# Mutating a minibinder against an OsmC family peroxiredoxin

The target is an OsmC family peroxiredoxin from Actinomycetes.

Target sequence: MGRLEIERVGEHEFAGRNERGATVRVGRDGAPDAFSPGELMHLAAAACVAVTVEELVTRRAGADARVVATTEHTGGVTEYDKVEITLEADLSFLDDATRARVLKAMRIAVDRQCSVSRTLKQGIPVELTIDATDRSCAA

Starting binder: SLREELLRTLRDTKKDYDEQIEKDRREDGGGDPEAFLELARVLQVMWLINFQGIPRDEAERMVKEAFA

The two are predicted to dock like this:
């Protein structure tokens, strides 16, 4: 994963960027077309699940198959206690044995290789450096 | 190398699928292990593509190697 940046671009508004030109609008209480930091965290968790299993669904249900992952959480303003992710995909056309096999494979893949979920389960250090003396040039 | 680290991860992940195959065999006579492993291969290729940025053709070669 390359460098990511969040930059203030207006009152109560930030723009996130990656090195490939993708952008996301970030706000809090302000912009109707923006995500909050908490929403981005939850969306990352849901996206990780959906992306992990997508092709397993589309190979069986077709390229237009609906795959939706939604989140719910518990916890207060300062931290979350639990994030619940629900994956919705129509596999009702499979017989019961085949569908059970597919669901078992999906669960193993998500549990093992969804890096966002695994990182949240583990908890990791977050280190902050504040550079409040931006005199960058040296002779 | 990153390739060697990814192959090691794929082999470790395969062990989880193998464990489920053995669990299923013990508990209810098993199912179709080859069908289950084919699902696993698809999921591993997608992991390499989506989370590691590996092109599909190389991802398929890596999974074939790791699951051999």
């Amino acid at each position: 994963m390359g460098r990511l940046e969040i930059e203030r671009v207006g009152e109560h508004e930030f723009a996130g960027r990656n090195e490939r030109g993708a952008t996301v609008r970030v706000g809090r209480d302000g912009a109707p077309d923006a995500f909050s930091p908490g929403e981005l965290m939850h969306l990352a968790a849901a996206a990780c699940v959906a992306v992990t299993v997508e092709e397993l669904v589309t190979r069986r249900a077709g390229a237009d198959a609906r795959v939706v992952a939604t989140t719910e959480h518990t916890g207060g303003v300062t931290e979350y206690d639990k994030v619940e992710i629900t994956l919705e995909a129509d596999l009702s056309f499979l017989d019961d044995a085949t569908r059970a096999r597919v669901l078992k494979a999906m669960r193993i893949a998500v549990d093992r290789q969804c890096s966002v979920s695994r990182t949240l389960k583990q908890g990791i250090p977050v280190e902050l450096t504040i550079d409040a003396t931006d005199r960058s040039c040296a002779a | 190398s990153l390739r060697e680290e990814l192959l090691r991860t794929l082999r470790d992940t395969k062990k989880d699928y193998d464990e489920q195959i053995e669990k299923d065999r013990r508990e209810d006579g098993g199912g179709d292990p080859e069908a289950f492993l084919e699902l696993a291969r698809v999921l591993q290729v997608m992991w390499l593509i989506n989370f590691q940025g590996i092109p599909r053709d190389e991802a398929e070669r890596m999974v074939k190697e790791a699951f051999a």

Every structure and change in binding described here is predicted, not measured.

## 1. Phe36Trp + Leu43Gly

On the binder's second helix, Phe36 rests against the target's Arg101, Lys104, Ala105 and Ile108, and Leu43 against Leu56, Ala105 and Ala109. Does Phe36Trp + Leu43Gly tighten or loosen the modelled complex?

It loosens it. Trp36 misses Ile108, and glycine gives up most of leucine's packing, so either could be responsible. The starting design remains the template, the best design so far.

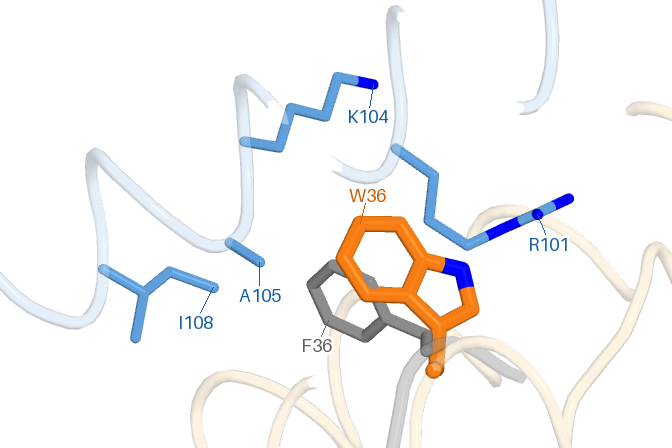
Phe36Trp beside target Arg101, Lys104, Ala105 and Ile108, with the old side chain gray, the new one orange and target residues blue. In every panel, a dashed line is a polar contact in that particular model; the text counts only contacts that most of the models share.

## 2. Asp32Leu

The binder's Asp32, in a loop, only grazes target Arg101. True or false: Asp32Leu is predicted to favor binding?

False; predicted binding is about the same. Leucine leans on Arg101, but this contact seems to add little, and the template stays.

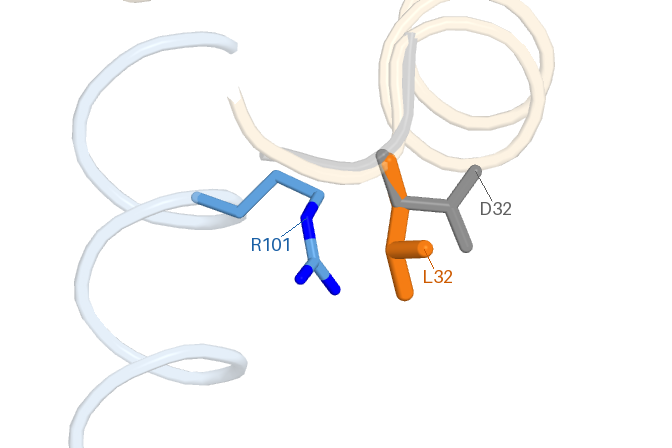
Asp32Leu beside target Arg101.

## 3. Leu43Phe

Binder Leu43 nestles among the target's Leu56, Ala105 and Ala109. Does Leu43Phe leave the target more firmly bound in the model?

No, less firmly. The mutant cannot be placed on the target with confidence, so its contacts are unknown. A rigid ring may fit this spot poorly.

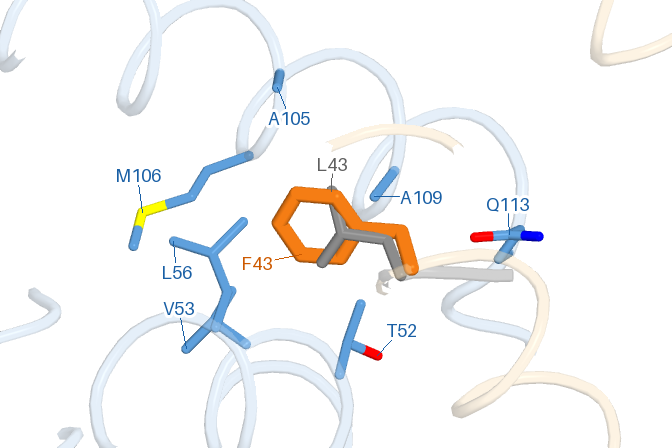
Leu43Phe among target residues including Leu56, Ala105 and Ala109.

## 4. Tyr17Trp + Leu39Asp

On the binder's first helix, Tyr17 touches target Ala105 and Ile108 and hydrogen-bonds to the backbone of Ala105 and Ala109. Binder Leu39 contacts Leu56, Arg101, Val102 and Ala105. Is predicted binding preserved, improved or reduced by Tyr17Trp + Leu39Asp?

Improved, and both mutations enter the template. Trp17 keeps the packing without the hydrogen bonds. Asp39 still touches Leu56 and forms salt bridges with target Arg59 and Arg60. A negative charge plausibly suits those arginines, though the tryptophan may also contribute.

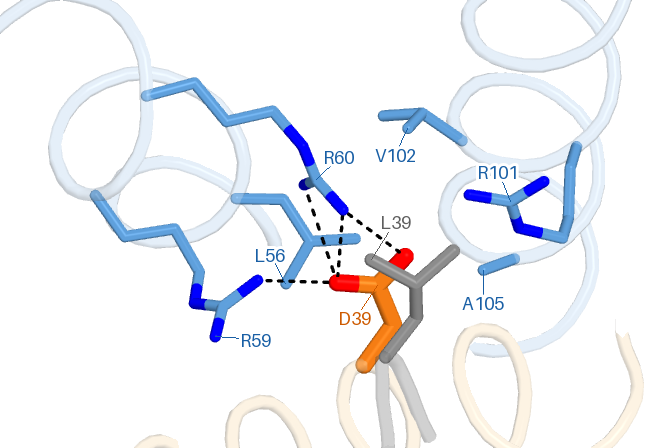
Leu39Asp near target Leu56, Arg59, Arg60 and Arg101.

## 5. Leu43His + Phe51Met

Binder Leu43 now also reaches target Val53, while binder Phe51 covers the target's Cys48 and Val51. Does Leu43His + Phe51Met make the computed complex tighter or looser?

Looser. His43 hydrogen-bonds to Gln113 but leaves Val53, Leu56 and Ala105, and Met51 loses Cys48. Reduced hydrophobic packing at either site could explain it.

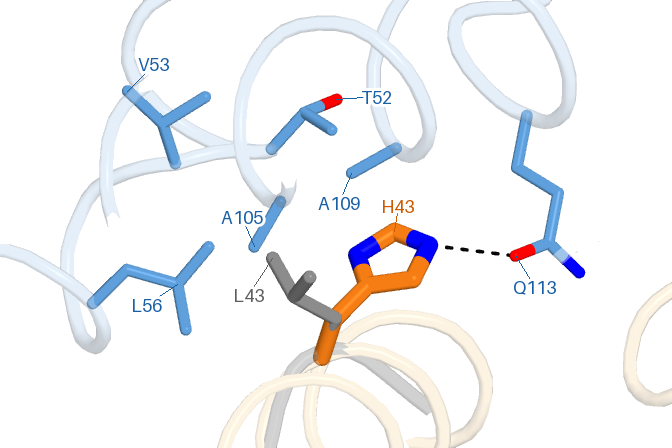
Leu43His near target Val53, Leu56, Ala109 and Gln113.

## 6. Leu43Ala + Gln44Met

Next to Leu43 and its hydrophobic contacts, the binder's Gln44 hydrogen-bonds to target Gln113. True or false: the model favors Leu43Ala + Gln44Met over the template?

False; they come out about level, and neither mutation is kept. Ala43 loses the packing but bonds to Gln113 through its backbone, while Met44 only brushes that residue. Binder Trp17 gains contact with Ala109, so gains and losses may cancel.

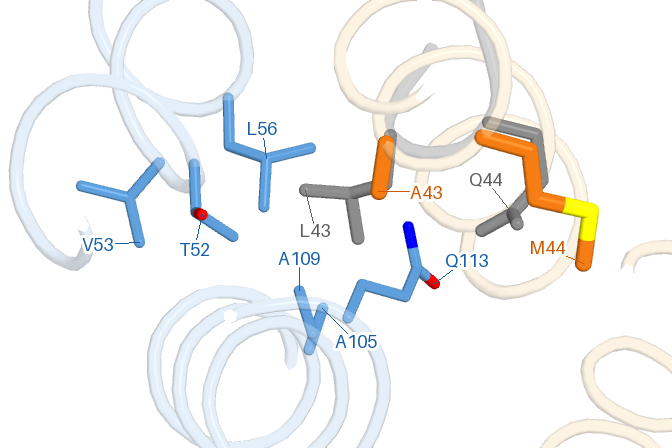
Leu43Ala + Gln44Met near target Leu56, Ala109 and Gln113.

## 7. Asp24Glu + Met46Arg

Binder Asp24 forms a salt bridge with target Lys104, and binder Met46 lies along Glu54 and Glu55. Would Asp24Glu + Met46Arg be expected to hold the target more firmly?

No, less firmly. Glu24 keeps its bridge and Arg46 adds one to Glu55, although contact with Glu54 goes. The contacts don't clearly explain the decline.

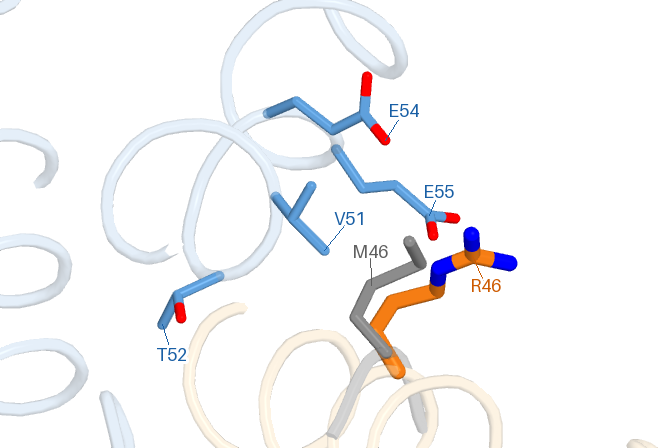
Met46Arg beside target Glu54 and Glu55.

## 8. Thr13Ile + Asp16Tyr

In the template's first helix, Thr13 and Asp16 only skim the target's Gln113 and Arg112, respectively. Does Thr13Ile + Asp16Tyr preserve, improve or reduce predicted binding?

It improves it, and this mutant becomes the template. Ile13 settles against Gln113, Tyr16 against Ile108 and Arg112, and binder Asp28 gains a salt bridge to Lys104. The larger side chains probably bury surface their predecessors left exposed.

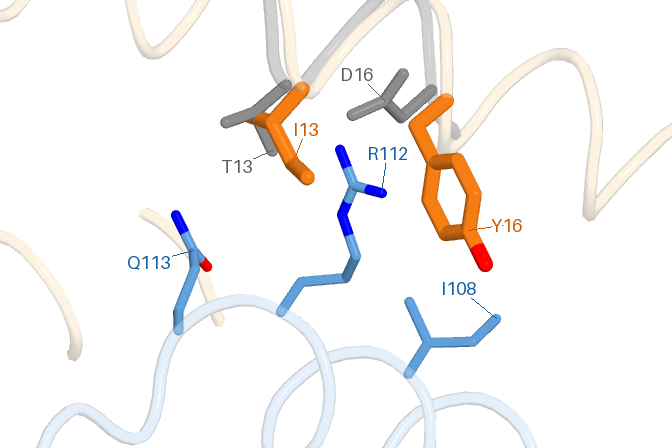
Thr13Ile + Asp16Tyr with target Ile108, Arg112 and Gln113.

## 9. Tyr16Ala + Trp47His

Binder Tyr16 spans target Ile108 and Arg112, and binder Trp47 rests on Gln113. Does Tyr16Ala + Trp47His tighten or loosen the complex in the model?

It loosens it. Ala16 retains Arg112 but loses Ile108, while His47 still meets Gln113. Both side chains shrink, so either may cost buried surface.

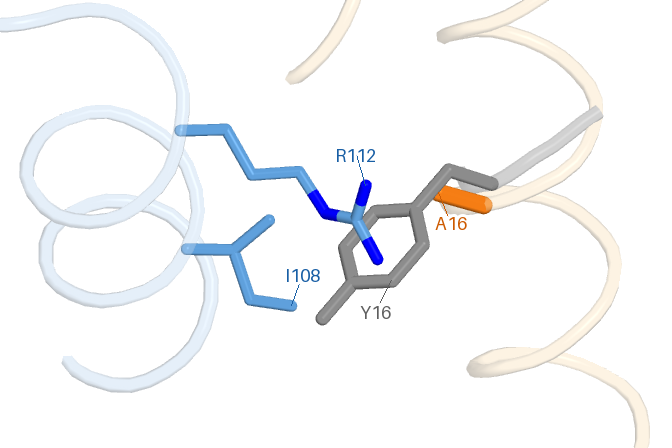
Tyr16Ala beside target Ile108 and Arg112.

## 10. Asp28Tyr + Ala35Phe

The binder's Asp28 pairs with target Lys104, and its Ala35 hardly reaches Arg101. True or false: Asp28Tyr + Ala35Phe favors predicted binding?

False; it strongly disfavors it. Tyr28 finds no stable partner. Phe35 meets Thr98 and Arg101, but binder Val42 and Leu43 lose packing, suggesting that the new bulk may shift the second helix.

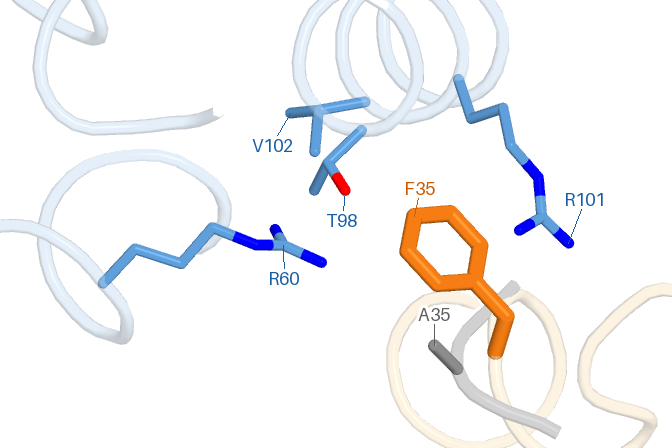
Ala35Phe near target Thr98 and Arg101.

## 11. Asp39Glu + Arg56Phe

Binder Asp39 now bridges to target Arg59, Arg60 and Arg101. Arg56, on the binder's third helix, pairs with target Glu55. Is the modelled grip firmer with Asp39Glu + Arg56Phe?

No, it is weaker. Glu39 keeps its salt bridges, whereas Phe56 makes no lasting target contact. Losing the Glu55 pairing is a plausible cause, though the longer acid cannot be ruled out.

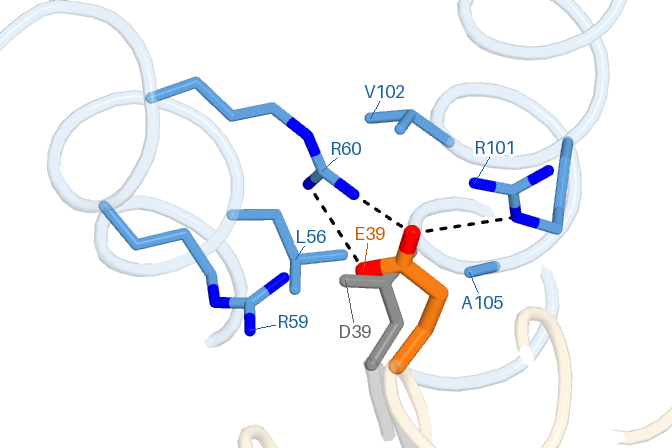
Asp39Glu near target Arg59, Arg60 and Arg101.

## 12. Ile13Thr + Asp39Leu

Binder Ile13 touches target Gln113, and Asp39 sits among the target's arginines. With both starting residues restored by Ile13Thr + Asp39Leu, is computed binding preserved, improved or reduced?

Greatly reduced. Thr13 makes only faint contact, and Leu39 regains its hydrophobic contacts at the expense of the salt bridges. The arginines seem to prefer an acid, although both mutations may share the blame.

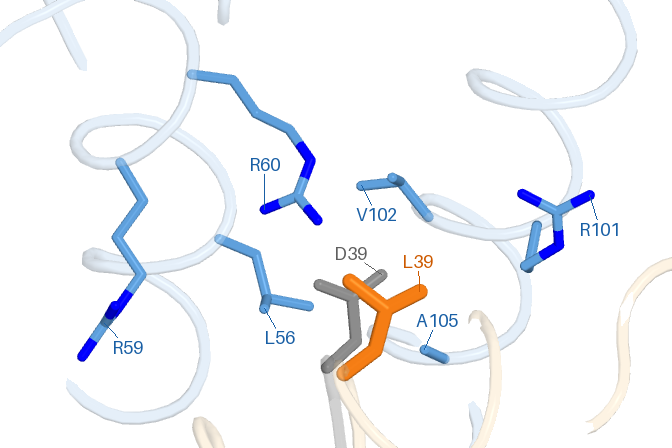
Asp39Leu near target Leu56, Arg59, Arg60 and Arg101.

## 13. Leu43Trp

Binder Leu43 fits against the target's Val53, Leu56, Ala105 and Ala109. Does Leu43Trp tighten or loosen the predicted complex?

It loosens it sharply. Trp43 touches Thr52, Ala109 and Gln113, hydrogen-bonding to the last, but abandons Val53, Leu56 and Ala105. Salt bridges to Lys104 and Glu55 break elsewhere. As with phenylalanine and histidine, a ring seems ill suited to this space.

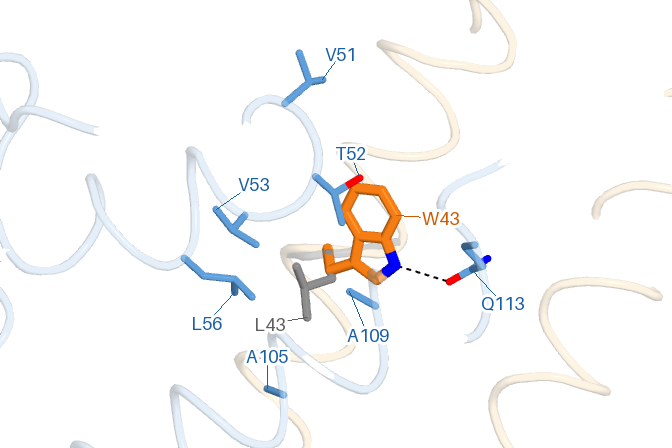
Leu43Trp among target Thr52, Val53, Leu56, Ala109 and Gln113.

## 14. Gln44Met

Binder Gln44 still hydrogen-bonds to target Gln113. True or false: Gln44Met alone is predicted to favor binding?

True, and it joins the template. Met44 itself scarcely meets Gln113, but binder Trp17 and the Leu43 backbone now hydrogen-bond to it. Although Leu43 loses some packing, freeing Gln113 for other partners may be the benefit. Such a gain could have masked a cost of Leu43Ala in mutant 6.

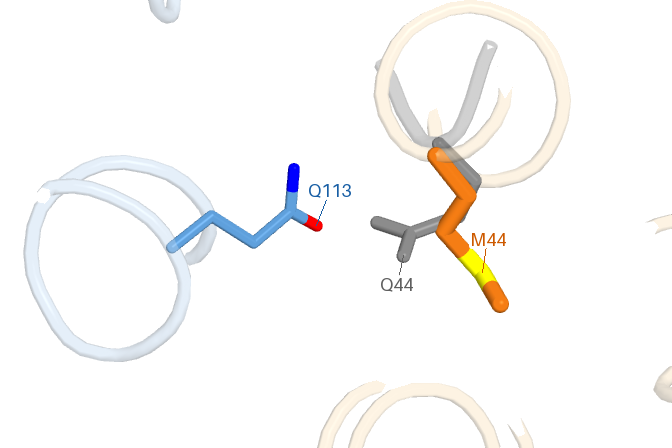
Gln44Met beside target Gln113.

## 15. Thr9Glu

The binder's Thr9 is just within reach of target Arg112. Does Thr9Glu leave the target more firmly bound in the model?

No, about as firmly, so the template stays. Glu9 forms a salt bridge with Arg112 while binder Asp39 loses its bridge to Arg101, perhaps an even trade.

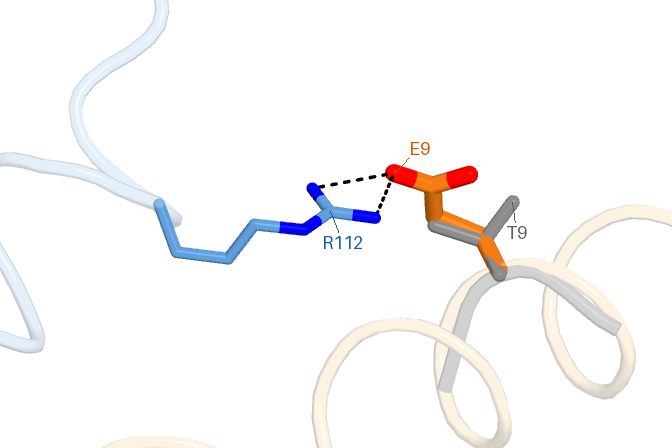
Thr9Glu beside target Arg112.

## 16. Asn50Phe

Binder Asn50 sits against target Val51. Is predicted binding preserved, improved or reduced after Asn50Phe?

Reduced. Phe50 keeps Val51 and adds Glu54, so the contacts offer no clear explanation.

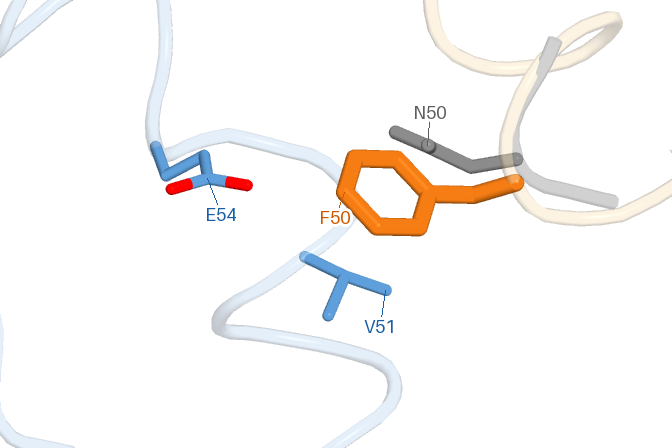
Asn50Phe with target Val51 and Glu54.

## 17. Tyr16Asn

Binder Tyr16 lies over target Ile108 and Arg112 and now also hydrogen-bonds to Asp111. Does Tyr16Asn tighten or loosen the modelled complex?

It loosens it greatly. Asn16 manages only a backbone hydrogen bond with Arg112, and binder Ile13, Asp28 and Phe36 lose contacts too. This single mutation shows that position 16 matters, probably because the ring covers Ile108 and steadies its neighbors.

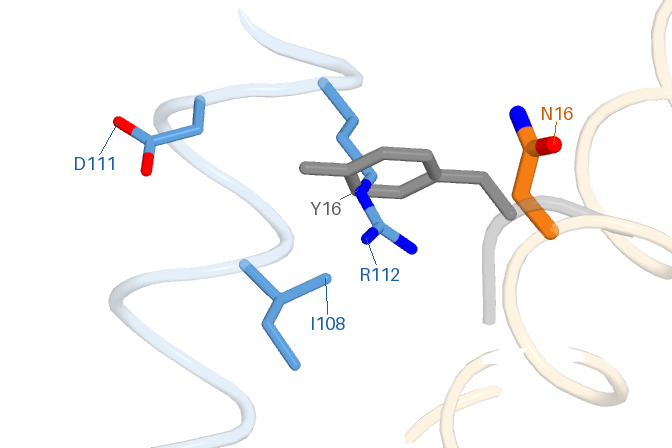
Tyr16Asn near target Ile108, Asp111 and Arg112.

## 18. Ile13Glu + Tyr16Glu

Binder Ile13 and Tyr16 both press against target Arg112, with Ile13 also touching Gln113. True or false: Ile13Glu + Tyr16Glu is expected to favor binding?

False; it disfavors it. Both glutamates form salt bridges with Arg112, but their positions lose contact with Gln113, Ile108 and Asp111. Charge pairing here apparently cannot replace broad packing.

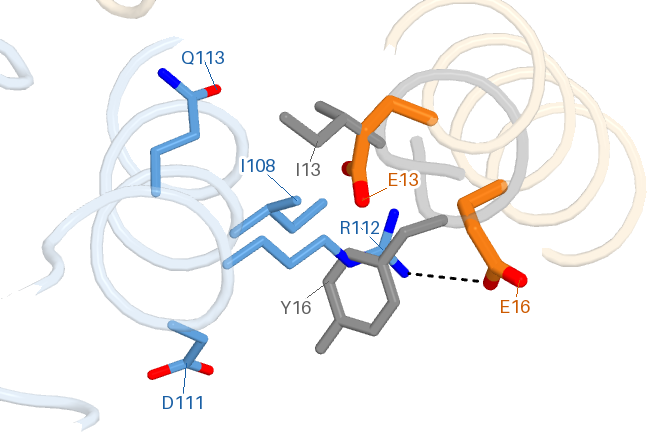
Ile13Glu + Tyr16Glu with target Ile108, Asp111, Arg112 and Gln113.

## What the predictions favor

The best design is mutant 14, carrying Thr13Ile + Asp16Tyr + Tyr17Trp + Leu39Asp + Gln44Met. It is predicted to bind far better than the starting design, with a confidently modelled interface.

Final binder: SLREELLRTLRDIKKYWDEQIEKDRREDGGGDPEAFLEDARVLMVMWLINFQGIPRDEAERMVKEAFA

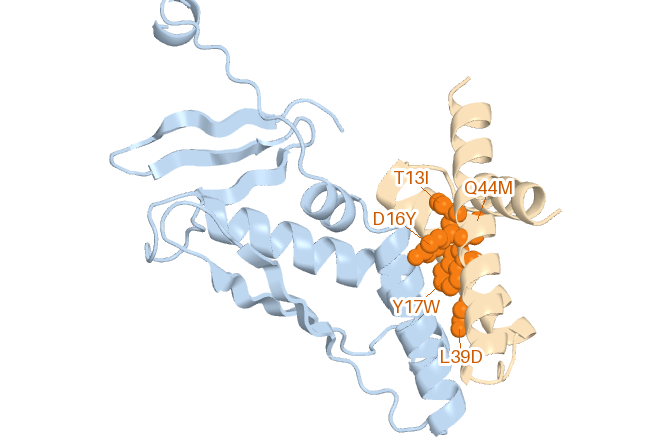
The final complex, with the target pale blue, the binder pale orange and side chains that differ from the start as orange spheres.

On the binder's first helix, the predictions favor large, uncharged side chains: Ile13, Tyr16 and Trp17 cover the target's Ile108, Arg112 and Gln113, with the clearest evidence for Tyr16. On the second, they favor an acid at 39 facing Arg59, Arg60 and Arg101, leucine at 43 against Val53 and Leu56, and methionine at 44, which leaves Gln113 to other partners.

Binder Phe36, Met46, Trp47 and Phe51 supply further packing, and Asp24 and Asp28 pair with target Lys104, though none was tested alone. The predictions discourage rings at binder position 43, phenylalanine at 50, and small or acidic residues at 16. An extra salt bridge is no guarantee of a predicted gain, especially when it displaces good packing.